Interviewer: The target is a nuclear transport factor 2 family protein from Bacteroidota.

Target sequence: MRTTKEVWEHHCIAFANANIDDVMFDFADDAIYVTTNKVIKGKENIYKQYDNHFKSLEVGSTSKIVSETIEGEIVFFEWTADTPSIYIADGVDTFVIRDGFIVAQTVRGTVISKVK

Starting binder: DEVEIVVYIRDDDGNEYEIVAREDPRANAGKVIYFFPQRPGRRFLFIIDFDEDGDSLELRVIAFNEDGKEVEYRFDADVPDADRLEFFIEIDDN

This is the structural model for those sequences.
Amino acid sequence: MRTTKEVWEHHCIAFANANIDDVMFDFADDAIYVTTNKVIKGKENIYKQYDNHFKSLEVGSTSKIVSETIEGEIVFFEWTADTPSIYIADGVDTFVIRDGFIVAQTVRGTVISKVK
Amino acid sequence: DEVEIVVYIRDDDGNEYEIVAREDPRANAGKVIYFFPQRPGRRFLFIIDFDEDGDSLELRVIAFNEDGKEVEYRFDADVPDADRLEFFIEIDDN
């Protein structure tokens, strides 16, 4: 059974590869995705979030994980994104990883538009 | 106090990439992970791991091709007094 750290590392590599099936392998079937005033329930609906992200990814974009804290079932990570159209300076996510799968993800970040 | 970590990459089709990460080694004691989508079918992942004092780093560069196959390059370096550190990669997908 994969540890929390093993799931986290695999997820980062799968995400970097934009491999939607490999990214979604990490999620439990009944996982939830939680953001400001919104809950997305189930692996199929979370798939749509990641699919939309990879389809909208702009050439020349950079994102980075600036810190990660791993404790028990929790991965807490802070991130930034800098794309031709937007900037996010304050990205913060938590994964809850149980039994080798992500059972919950929280996402927060402030989108700053570069378009006038 | 920031150091530019510059990776020059040439692939086997002759495409060239200059990819820059900027970090303060003393502010980022630990791991920073960069995601660089360059074009459809060519992506890079940088994992930069500074030692506790910020005096040295390990760099892992993972390159992905259109088929999703990956190749990894690893470097160890001292953080220079100058504000720039350069690495050179020639990718051989064969």

Designer: All structures and binding outcomes here come from computation, and none from experiment.

Interviewer: What does F64M do in the first round?

Designer: It is predicted to destabilize the complex greatly. The binder's Phe64 rests against the target's Ile13, Ala16 and Asn17, and with methionine no reliable binding arrangement emerges. A flexible chain may cover this helical surface less well than a flat ring.

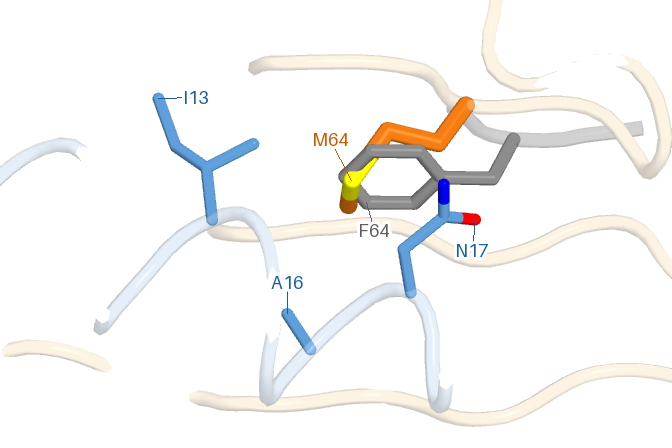
F64M beside target Ile13, Ala16 and Asn17, with the old side chain gray, the new one orange and target residues blue. Here and below, any dashes link polar atoms that lie close in one sampled model; the text follows the consensus of the predictions, so the two can differ.

Interviewer: And F35Y?

Designer: This is predicted to stabilize the complex, and becomes the running best. Phe35 lay against target Phe15, Ala16, Ser63 and Ile65, whereas Tyr35 touches and hydrogen-bonds to target Lys64. The binder's third strand slips by one residue: Phe36 inherits Phe35's site, and Tyr34 replaces Ile33 in backbone pairing with target Ile65, also reaching target Trp8 and Cys12. Binder Lys31 loses its salt bridge to target Glu68. The new hydroxyl may favor this alignment, or register.

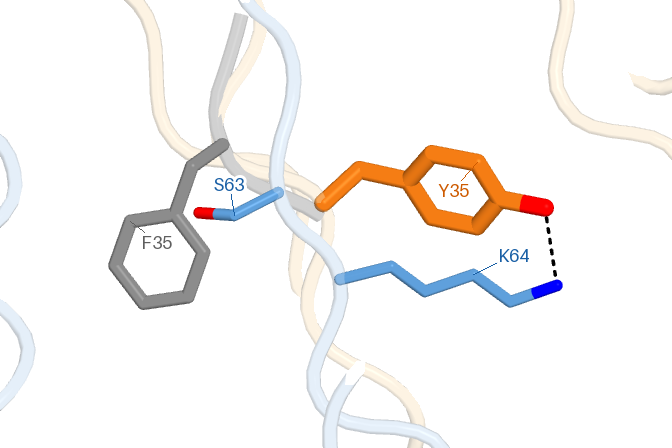
F35Y near target Ser63 and Lys64, with the old binder laid onto the new pose.

Interviewer: How does R43I fare?

Designer: A large destabilization is predicted. Arg43 lies along target Asn17 and Ala18, and isoleucine leaves the docking uncertain. It may lack the reach for this end of the helix.

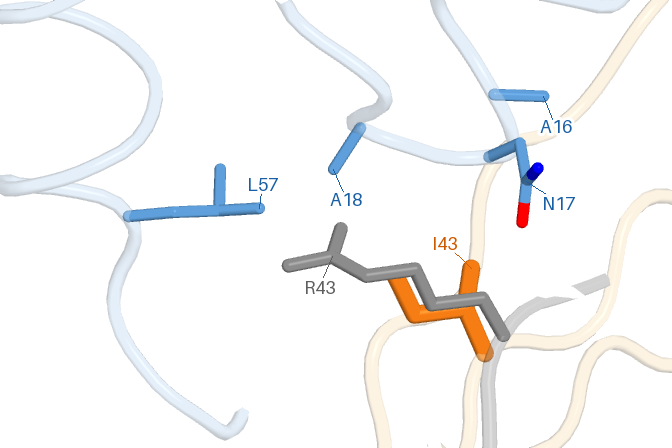
R43I with target Ala16, Asn17, Ala18 and Leu57.

Interviewer: What about F36L/F64Y?

Designer: The pair is predicted to destabilize the complex severely, leaving no dependable pose. Leucine removes the ring sitting among target Phe15, Ala16, Ser63 and Ile65, while tyrosine adds a polar hydroxyl near target Ile13, Ala16 and Asn17. Either could be responsible.

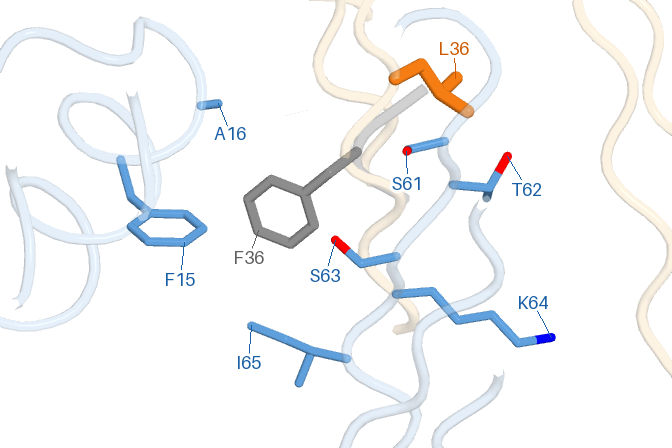
F36L with target Phe15, Ala16, Ser63 and Ile65.

Interviewer: What happens with R43H?

Designer: It is predicted to destabilize the complex sharply. No trustworthy arrangement replaces the one with Arg43 against target Asn17 and Ala18. Histidine is polar but shorter and usually neutral, so arginine's length or charge may matter.

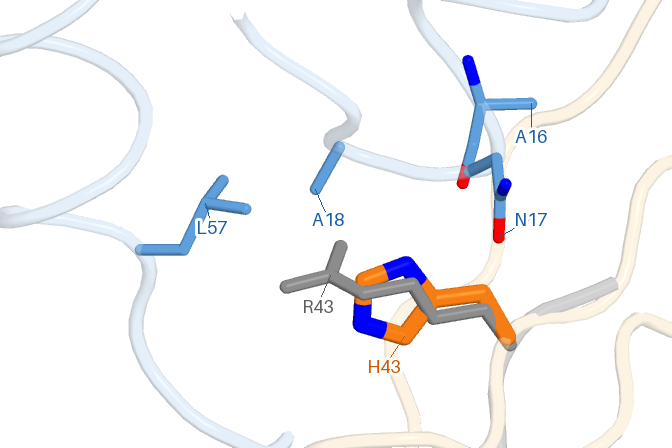
R43H with target Ala16, Asn17, Ala18 and Leu57.

Interviewer: And P37T/Q38Y?

Designer: Together they are predicted to destabilize the complex heavily. Pro37 only grazed the target, and Thr37 forms backbone hydrogen bonds with target Gly60 and Ser61. But Tyr38 loses Gln38's backbone bond to Ser61, and the pose shifts, with binder Ile33 displacing Tyr34 opposite target Ile65. This looks like a return to the starting register.

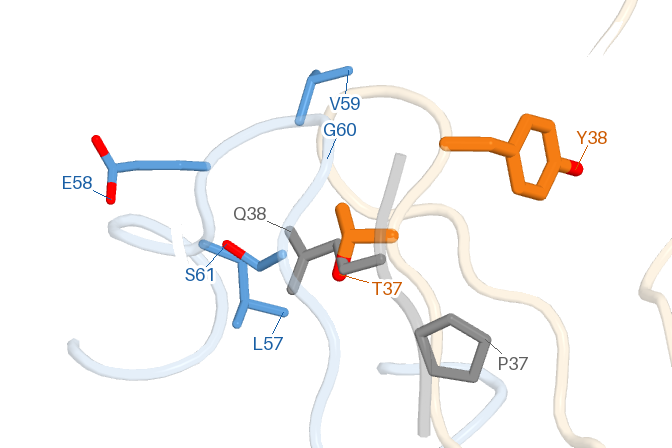
P37T/Q38Y near target Val59, Gly60 and Ser61, with the old binder laid onto the new pose.

Interviewer: What comes of F44L?

Designer: The complex is predicted to be much less stable. Phe44 merely brushes target Ala16, and Leu44 makes no lasting contact, which explains little. However, binder Tyr34 again gives up target Trp8, Cys12 and Ile65, so the ring may support the register indirectly.

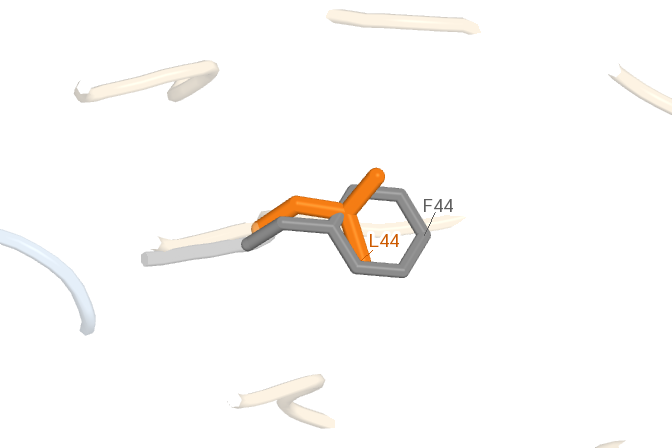
F44L, with no target residue close enough to be drawn.

Interviewer: How about Q38A?

Designer: It is predicted to destabilize the complex substantially. Gln38's backbone bond to target Ser61 disappears, Ala38 just skims target Val59, and the binder shifts back to pairing Ile33 with target Ile65. Alanine can form the same backbone bonds, so a larger side chain probably helps hold the strand in place.

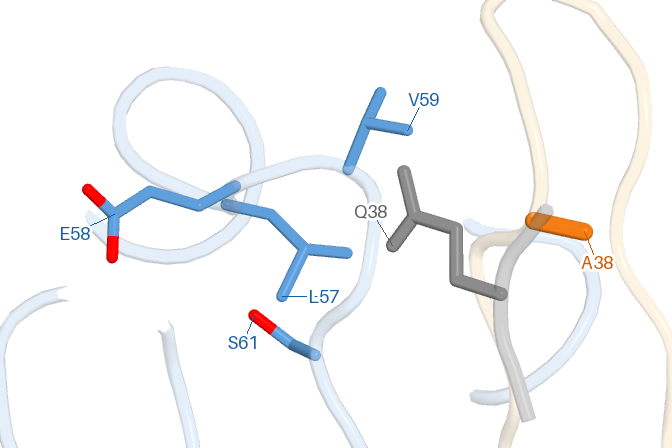
Q38A with target Leu57, Glu58, Val59 and Ser61.

Interviewer: What does E23Y do?

Designer: The prediction is a strongly destabilized complex. Glu23 forms a salt bridge with target Lys64, while neutral Tyr23 finds no steady partner. The pose moves and binder Tyr34 loses target Trp8, Cys12 and Ile65, suggesting that the charge pair anchors the register.

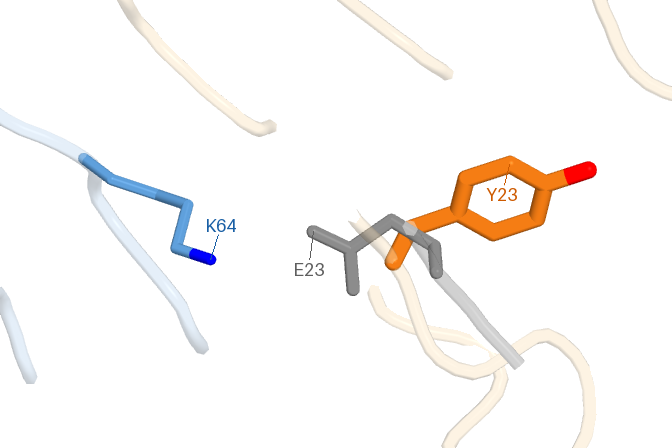
E23Y with target Lys64.

Interviewer: And E23L/R43V?

Designer: These are predicted to destabilize the complex greatly. Leu23 cannot keep the salt bridge to target Lys64, and Val43 trades target Asn17 and Ala18 for a glancing touch on Ala16. Binder Tyr35 also loses its hydrogen bond to Lys64. Both losses fit earlier rounds, though their shares are unknown.

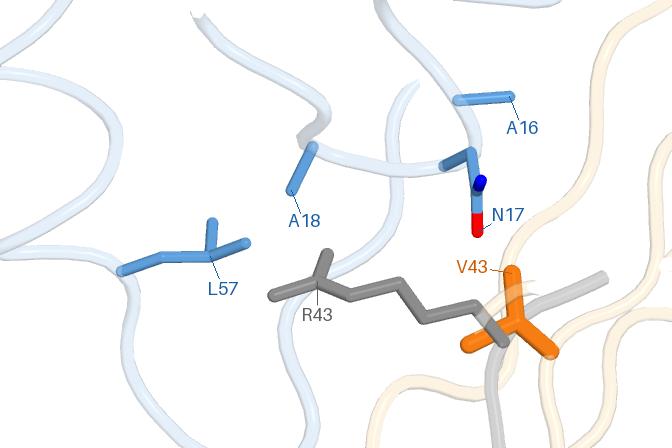
R43V with target Ala16, Asn17, Ala18 and Leu57.

Interviewer: What is the result of R22E/Y34R?

Designer: The pair is predicted to stabilize the complex, and both join F35Y in the running best. Tyr34 hydrogen-bonded to target Trp8 and Glu68. Arg34 instead forms salt bridges with target Glu9 and Glu68, while keeping contact with Cys12 and Ile65 and the backbone pairing. Binder Phe36 also gains target Cys12, and Gln38 a backbone bond to target Gly60. Position 22 hardly meets target Lys64 before or after, so arginine's fit between the acids is the likelier cause, though neither substitution is tested alone.

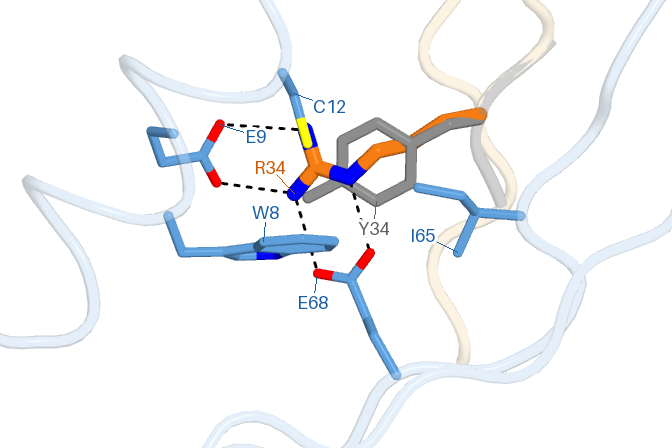
Y34R with target Trp8, Glu9, Cys12, Ile65 and Glu68.

Interviewer: How does E70Q compare?

Designer: Predicted stability is essentially unchanged, so the running best keeps Glu70. Both residues only graze target Ile13, and the charge here seems to matter little.

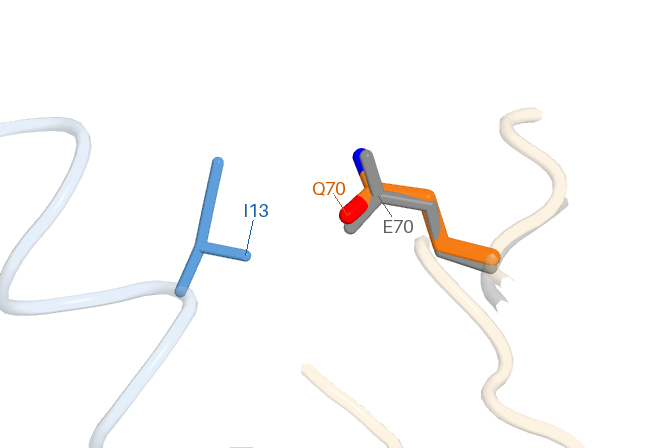
E70Q with target Ile13.

Interviewer: And L45K?

Designer: It is predicted to destabilize the complex drastically. Leu45 nestles against target Ile13 and Ala16, and with lysine no convincing pose is found. Burying a charge on that nonpolar patch is probably costly.

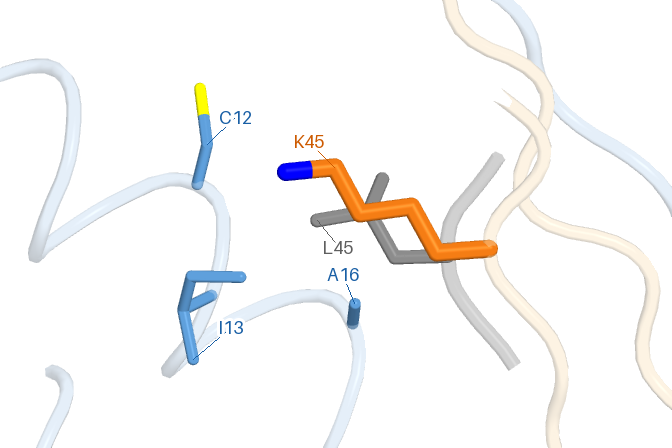
L45K with target Cys12, Ile13 and Ala16.

Interviewer: What about R34G/I62F?

Designer: A major destabilization is predicted. Gly34 keeps the backbone pairing with target Ile65 but loses the salt bridges to Glu9 and Glu68 and all side-chain packing. Phe62 touches target Ile13, as Ile62 did. Losing arginine is the more visible cost, but the bulkier ring could contribute.

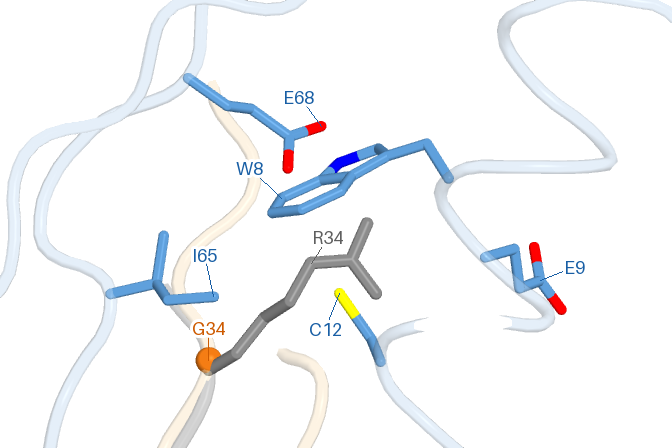
R34G with target Glu9, Cys12, Ile65 and Glu68.

Interviewer: How does R34T/G68K turn out?

Designer: It is predicted to destabilize the complex. Thr34 gives up the salt bridges and lies against target Lys64, as the pose shifts and binder Ile33 pairs with target Ile65. Lys68 keeps Gly68's backbone bond to target Asn17, and adds hydrogen bonds to the backbone of target Asn17 and Ala18 and contact with Asn19. Those additions apparently cannot offset the losses.

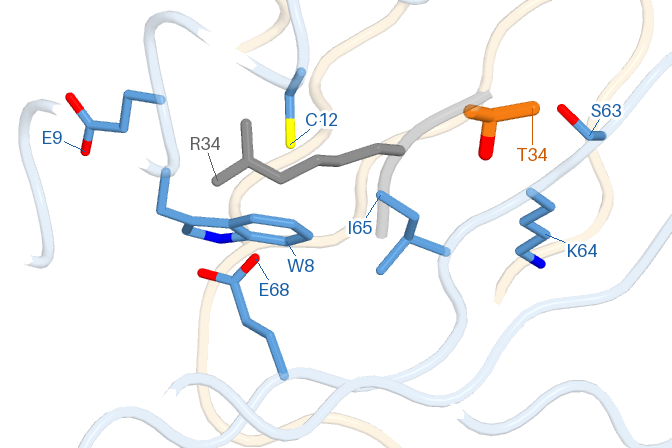
R34T with target Glu9, Lys64, Ile65 and Glu68.

Interviewer: And R34E/Q38N?

Designer: The complex is predicted to lose a great deal of stability. Glu34 abandons target Glu9 and Glu68, which would repel it, and rests against target Lys64. The shorter Asn38 loses Gln38's backbone bonds to target Gly60 and Ser61. Binder Ile33 again pairs with target Ile65, and either substitution could drive that slip.

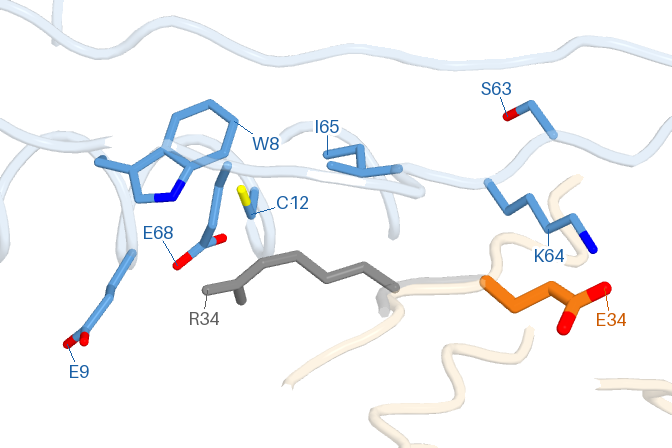
R34E with target Glu9, Lys64, Ile65 and Glu68.

Interviewer: What happens with R34L/Q38Y?

Designer: This combination is predicted to destabilize the complex. Leu34 retains contact with target Cys12 and Ile65 and the backbone pairing, but cannot form salt bridges. Tyr38 keeps the backbone bonds to target Gly60 and Ser61 and spreads over target Leu57, Glu58 and Val59. The missing charge pairs plausibly outweigh that extra contact.

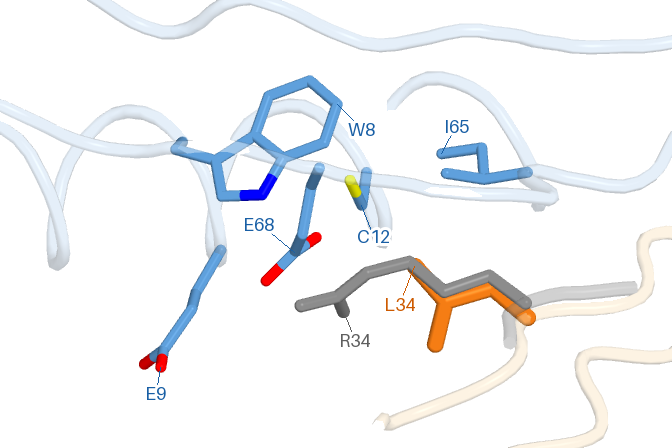
R34L with target Glu9, Cys12, Ile65 and Glu68.

Interviewer: And Q38F?

Designer: It is predicted to stabilize the complex, and enters the running best. Gln38 touched target Ser61, whereas Phe38 covers the target's loop at Leu57, Glu58 and Val59, preserving the backbone bonds to Gly60 and Ser61. Binder Arg39 gains hydrogen bonds to target Thr62 and the Ser61 backbone. The ring probably helps by burying nonpolar loop surface. Tyr38 made the same loop contacts, which suggests that losing Arg34 was the previous round's problem.

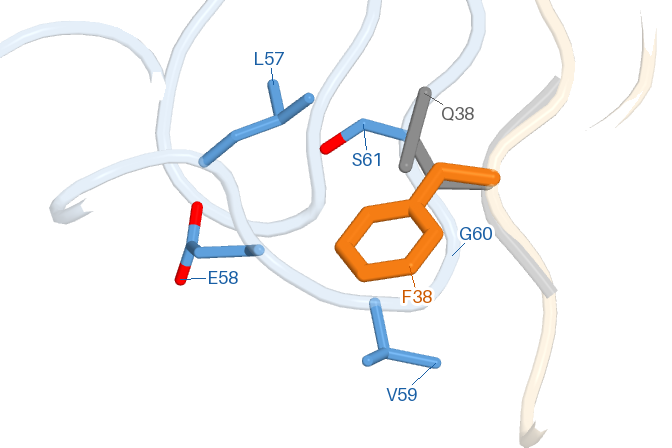
Q38F with target Leu57, Glu58, Val59, Gly60 and Ser61.

Interviewer: Which design is best overall?

Designer: The one carrying R22E/Y34R/F35Y/Q38F. It is predicted to form a far more stable complex than the starting binder, with a confidently modelled interface.

Final sequence: DEVEIVVYIRDDDGNEYEIVAEEDPRANAGKVIRYFPFRPGRRFLFIIDFDEDGDSLELRVIAFNEDGKEVEYRFDADVPDADRLEFFIEIDDN

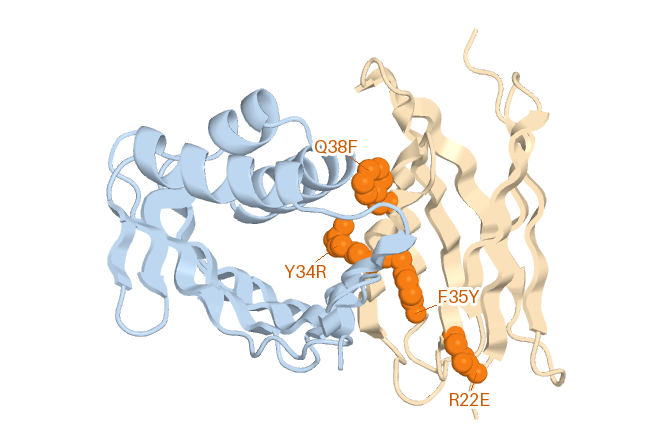
The whole final complex, with the target pale blue, the binder pale orange and side chains that differ from the start as orange spheres.

Interviewer: So what does this target want from a binder?

Designer: The predictions favor a strand paired with the target's backbone from Gly60 to Ile65, held in register by its side chains. On the binder, that means arginine at 34 between target Glu9 and Glu68, tyrosine at 35 and glutamate at 23 engaging target Lys64, and phenylalanine at 36 between the target's helix and strand. Phenylalanine at 38 suits the target's loop from Leu57 to Val59. Along the target's helix, the predictions favor binder Leu45 and Phe64 over Ile13 and Ala16, and the long Arg43 beside Asn17 and Ala18.

They argue against losing the charges at binder positions 23 and 34, shortening 38 or 43, placing a charge at 45, or swapping the ring at 64 for a flexible chain. Even binder Phe44, which scarcely meets the target, appears worth keeping, since its replacement comes with a return to the starting register.